# Side-chain choices in a nanobody against a Streptomyces DUF2829 protein

A tryptophan, flanked by a serine and a leucine, lies in a loop of the target, a DUF2829 domain-containing protein from Streptomyces. The binder is a nanobody, and each design adds mutations to the best design so far. All structures and binding effects described here are computed predictions, not measurements.

Target sequence: MQALAEQAKHREEGMLHPTVDSMDYSEALRALKSGCCITRASWLEPGKYVYWVPPSSKRTPDGEVRDFVGYAVFVRPHKGERGGAEPWLPSFDALNADDWEIVDFGT

Starting nanobody: EVQLVESGGGLVQPGRSLTLSCAASGFSVSSRPMGWYRQAPGKQRELVAAIYRDSTLYADSVKGRFTISRDNAKNSIYLQMNSLRPEDTALYYCAADRRGRNFSYYWGQGTQVTVSS

## CDR3 and the tryptophan loop

The first design carries N102E in CDR3. The starting nanobody cannot be placed reliably on the target, so its Asn102 has no assignable partners. The design scores below the start and is set aside. Its placement is just as uncertain, which leaves the result without a structural explanation.

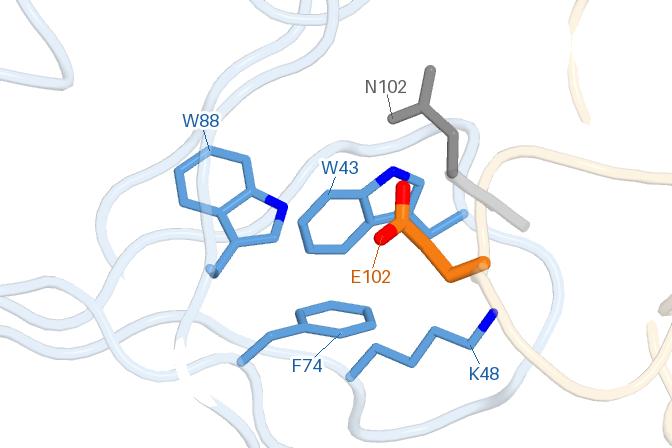
N102E near target Trp43, Lys48, Phe74 and Trp88 (blue), with the old binder overlaid on the new pose, the old side chain gray and the new one orange. Here and below, any dashes link polar atoms that lie close in one sampled model; the text counts only contacts that most of the models share.

D97R reverses the charge of Asp97, another CDR3 residue without defined partners. The predicted effect is large and positive, and the mutation is carried forward. The nanobody now has a defined position, with Arg97 hydrogen-bonding to the backbone of target Arg40 and Trp43 and forming a salt bridge with target Glu101. Arginine probably anchors the complex because it has the reach and the hydrogen-bond donors that aspartate lacks.

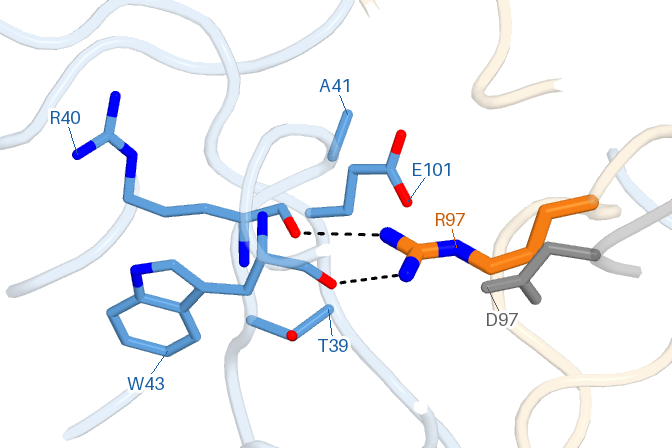
D97R with target Arg40, Ala41, Trp43 and Glu101.

## CDR2 and the acidic side of the site

In CDR2, L57Y replaces a leucine that rests against target Leu44 and Glu45. The design scores about level with the best design so far, so leucine stays. Tyrosine meets the same residues, although the binder shifts, suggesting that the ring adds little to the packing leucine already provides.

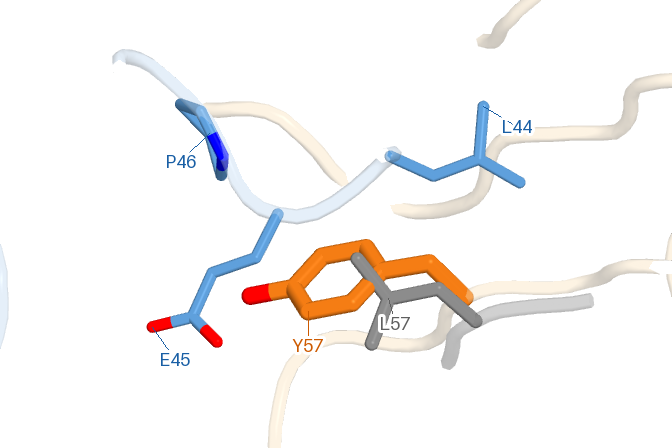
L57Y beside target Leu44, Glu45 and Pro46.

Y52F removes the hydroxyl from a CDR2 tyrosine lying against target Ala41, Ser42 and Asp99. Predicted binding is essentially unchanged, and Tyr52 is retained. Phenylalanine keeps those contacts, so the ring appears to matter more than its hydroxyl.

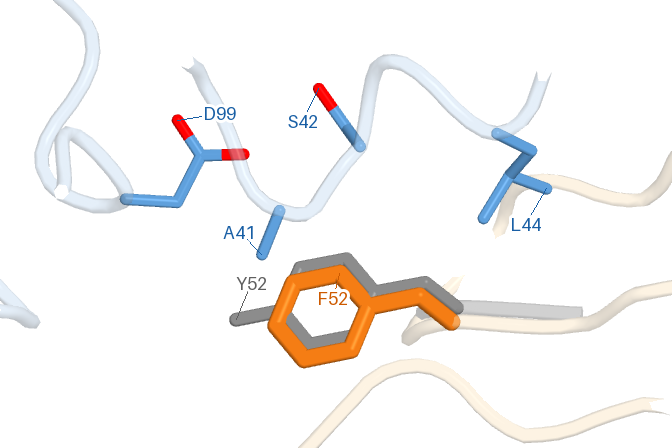
Y52F with target Ala41, Ser42 and Asp99.

R99E alters a CDR3 arginine that hydrogen-bonds to the backbone of target Val20 and leans on target Glu101. The mutation is predicted to destabilize the complex and is dropped. The glutamate finds no lasting partner and the binder moves. Its Asn102 forms different hydrogen bonds, while its Arg97 loses the bond to target Arg40. Repulsion from target Asp21 and Glu101 is a plausible cause.

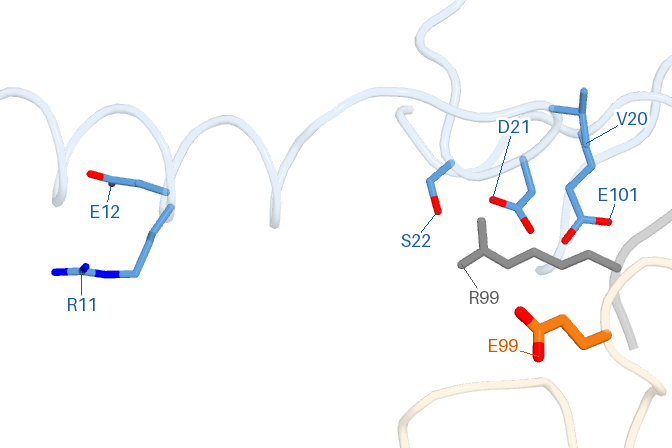
R99E near target Glu12, Val20, Asp21 and Glu101.

S55T adds a methyl group to a CDR2 serine that only grazes target Ser42 and Leu44. The predicted effect is neutral, and the best design so far is unchanged. Threonine makes fuller contact with target Leu44, but this apparently contributes too little to register.

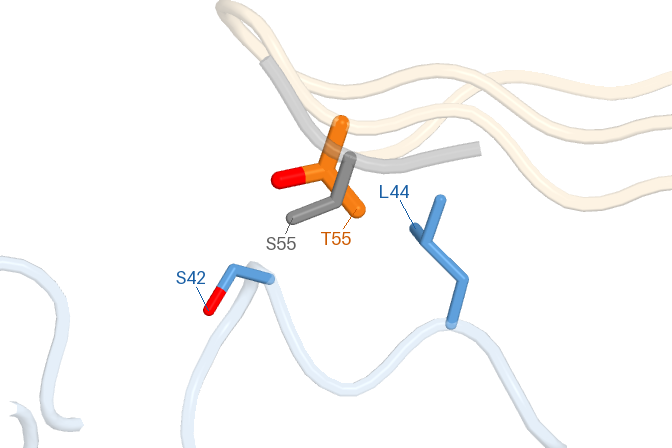
S55T next to target Ser42 and Leu44.

## Around target Gly47 and Leu44

F103E puts an acid in place of a CDR3 phenylalanine that covers a largely nonpolar patch of target Thr39, Gly47, Tyr49, Val103 and Phe105. This design is expected to be a stronger binder and becomes the best design so far, carrying D97R+F103E. In a shifted pose, Glu103 lies against target Pro46, Gly47 and His78 and hydrogen-bonds to the histidine.

Binder Arg97 gains a hydrogen bond to the backbone of target Ala41 but gives up its salt bridge, and binder Asn102 trades a bond to target Asp104 for one to Gly47. The new polar contacts seem to outweigh the lost aromatic packing.

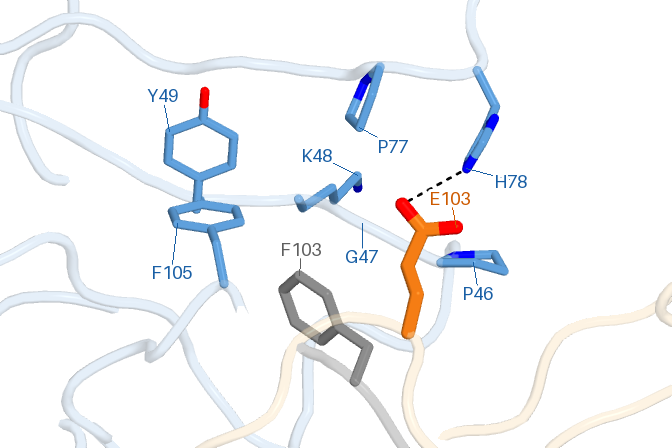
F103E among target Pro46, Gly47, Tyr49, His78 and Phe105.

P33L+N102V changes a CDR1 proline touching target Ala41, along with the asparagine that bonds to the target's Gly47 backbone and contacts its Val103 and Phe105. The pair scores far below the best design so far and is discarded. Leu33 contacts target Leu44 instead of Ala41, while Val102 meets target Thr39, Gly47 and Val103. Binder Arg99 and Arg101 gain salt bridges, but packing is lost elsewhere. Either the bulkier CDR1 residue or the branched valine could disturb the fit, and their effects cannot be separated.

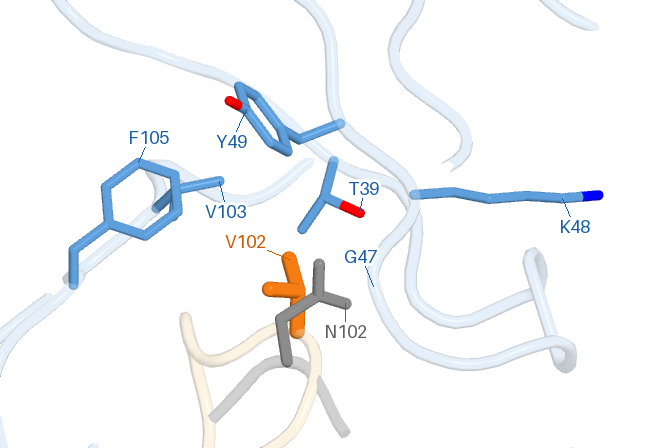
N102V with target Thr39, Gly47, Val103 and Phe105.

L57G+E103F removes the side chain resting on target Leu44 and Glu45 and reverts the glutamate bonded to target His78. A much weaker binder is expected, and neither mutation is kept. Phe103 returns to the nonpolar patch, and Gly57 scarcely reaches target Leu44. The reversion undoes an earlier gain, and the further penalty probably reflects lost packing or added flexibility at the glycine.

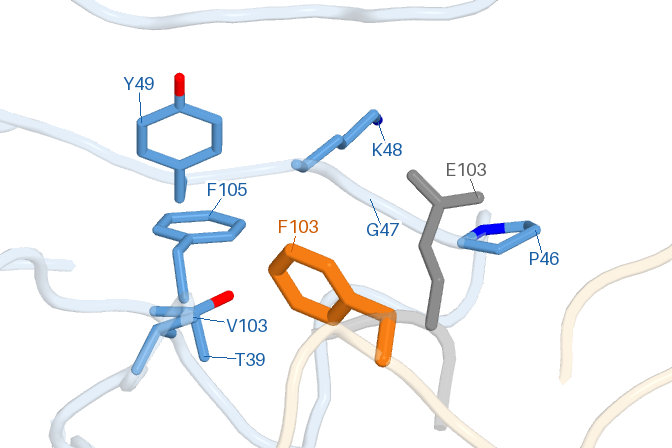
E103F with target Thr39, Gly47, Tyr49, Val103 and Phe105.

S55W places an indole where the CDR2 serine just brushes target Leu44. The predicted effect is strongly negative, so serine remains. The variant has no reliable placement on the target. Since threonine is tolerated here, the likeliest reading is that tryptophan exceeds the available room.

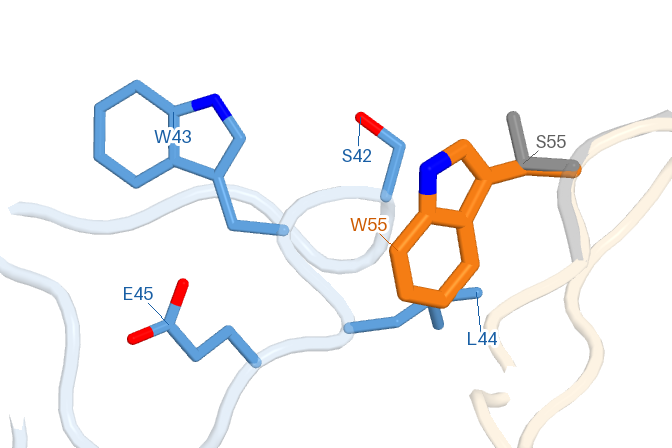
S55W overlaid on the earlier design's pose, beside target Ser42, Trp43, Leu44 and Glu45.

## The CDR3 arginines

R99Y+R101K changes two binder arginines. Arg99 by now forms a salt bridge with target Glu101, hydrogen-bonds to Ser22 and touches Asp21, whereas Arg101 only skims target Asp104 and Gly106. Together the mutations are predicted to destabilize the complex greatly, and both are rejected. No dependable binding geometry emerges. Losing the charge at position 99 is the more likely cause, in keeping with R99E, although the lysine may contribute.

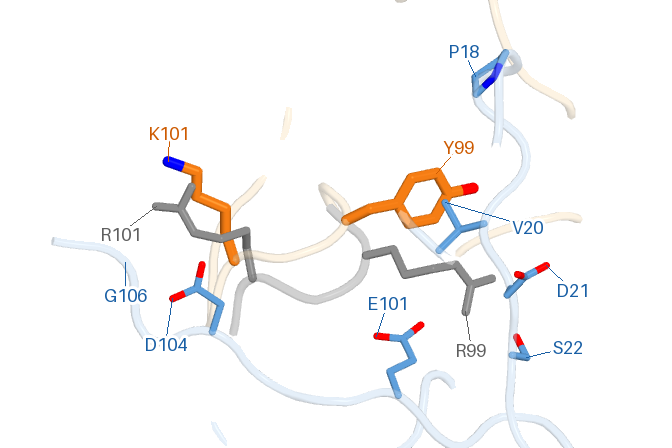
R99Y+R101K overlaid on the earlier design's pose, near target Asp21, Ser22, Glu101 and Asp104.

R97F substitutes a ring for the arginine that hydrogen-bonds to the backbone of target Arg40, Ala41 and Trp43. The design scores far below the best design so far, which keeps Arg97. As with the original aspartate, the nanobody cannot be positioned with confidence. Bulk alone thus seems insufficient, probably because the target's backbone carbonyls need hydrogen-bond donors.

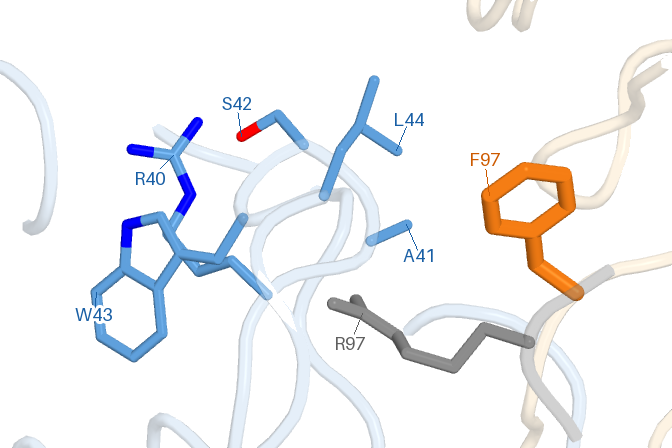
R97F beside target Arg40, Ala41, Ser42 and Trp43.

## The nonpolar patch and the CDR2 face

G100Y+E103Y replaces a CDR3 glycine whose backbone pairs with that of target Asp104, together with the glutamate against target Pro46, Gly47 and His78. The result is expected to be a far weaker binder and is not adopted. Tyr100 preserves the backbone bond and touches target Ala8 and Ile102. Tyr103 bonds to the target's Gly47 backbone and contacts its Phe105, but the link to His78 disappears, and binder Asn102 loses its hold on Gly47. Those losses may explain the decline, though neither tyrosine is tested alone.

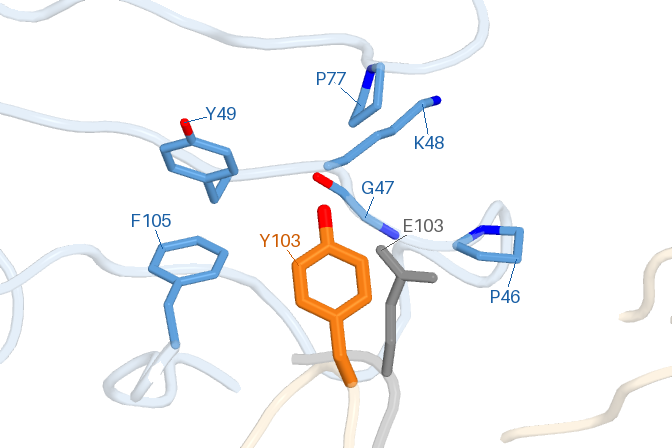
E103Y near target Pro46, Gly47 and Phe105, with the old binder overlaid on the new pose.

L57K+E103F again changes the leucine on target Leu44 and Glu45 and the glutamate paired with target His78. The predicted effect is negative, and the design is set aside. Phe103 occupies the nonpolar patch, and Lys57 touches target Leu44 without forming a salt bridge to Glu45. The reversion alone could account for the decline. The penalty is milder than for L57G+E103F, suggesting that lysine's aliphatic stem supplies packing that glycine cannot.

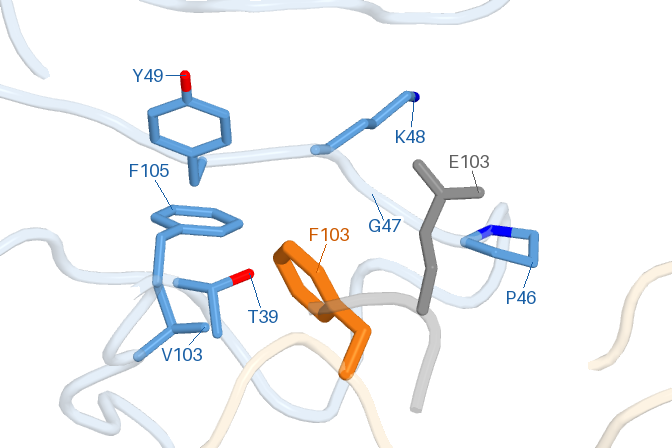
E103F among target Thr39, Gly47, Tyr49, Val103 and Phe105.

S55T+N102L alters the serine at the edge of target Leu44 and the asparagine that bonds to target Gly47 and touches Val103 and Phe105. The pair is predicted to stabilize the complex, and both mutations are carried forward. Thr55 settles against target Leu44. Leu102 covers target Thr39, Gly47, Tyr49, Val103 and Phe105, the patch that binder Phe103 vacates, while Glu103 keeps its bond to target His78. Binder Arg99 also gains a salt bridge to target Asp21, and binder Arg101 a hydrogen bond to the backbone of target Asp104.

Filling the patch with leucine is a plausible source of the gain. However, S55T is shown to be neutral only in an earlier background, so the credit belongs to the pair.

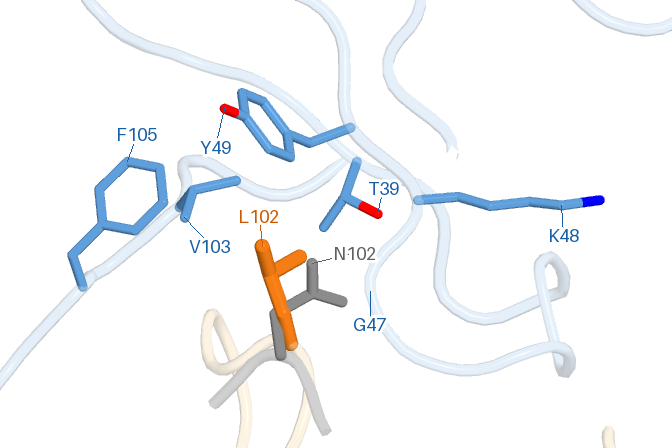
N102L with target Thr39, Gly47, Tyr49, Val103 and Phe105.

A50D+L57A changes two CDR2 residues that lie against target Leu44, with the leucine also meeting Glu45. This design scores far below the best design so far and is not retained. Asp50 still abuts target Leu44, whereas Ala57 hardly reaches it. Placing a charge against a hydrocarbon side chain and stripping away neighboring packing could both be costly.

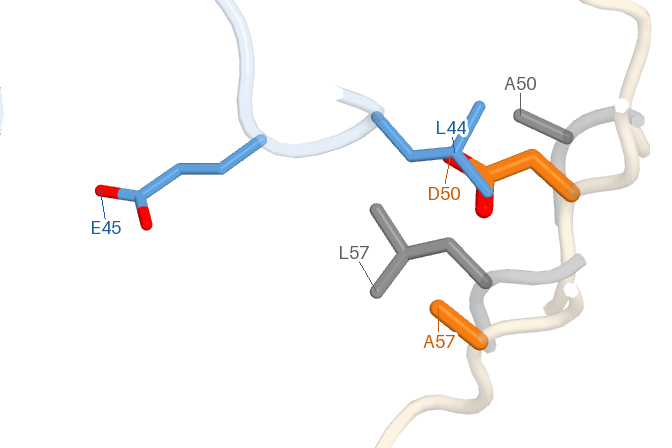
A50D+L57A beside target Leu44 and Glu45.

## The interface as a whole

The best design overall carries S55T+D97R+N102L+F103E. It scores far above the starting nanobody, although its interface is predicted with only moderate confidence.

Final nanobody: EVQLVESGGGLVQPGRSLTLSCAASGFSVSSRPMGWYRQAPGKQRELVAAIYRDTTLYADSVKGRFTISRDNAKNSIYLQMNSLRPEDTALYYCAARRRGRLESYYWGQGTQVTVSS

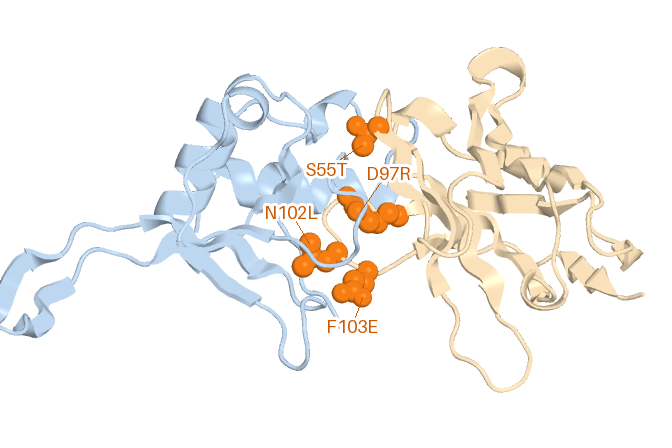
The final complex, with the target pale blue, the binder pale orange and the side chains that differ from the start as orange spheres.

The predictions favor, above all, an arginine at binder position 97 to donate hydrogen bonds to the backbone of the target's tryptophan loop. Another arginine at 99 suits the acidic surface around target Asp21 and Glu101. Further along CDR3, the favored arrangement has leucine at 102 covering the nonpolar patch around target Tyr49 and Phe105, with glutamate at 103 reaching target His78.

In CDR2, the models favor enclosing target Leu44 with alanine at binder position 50, a small residue such as threonine at 55, and leucine or tyrosine at 57. An aromatic ring at 52 serves with or without its hydroxyl.

The predictions argue against aspartate or phenylalanine at binder position 97, glutamate at 99 or 102, tryptophan at 55 and a return to phenylalanine at 103. With less certainty, because the mutations come in pairs, they also disfavor shortening residue 57, charging residue 50, and enlarging the binder's Pro33 or Gly100.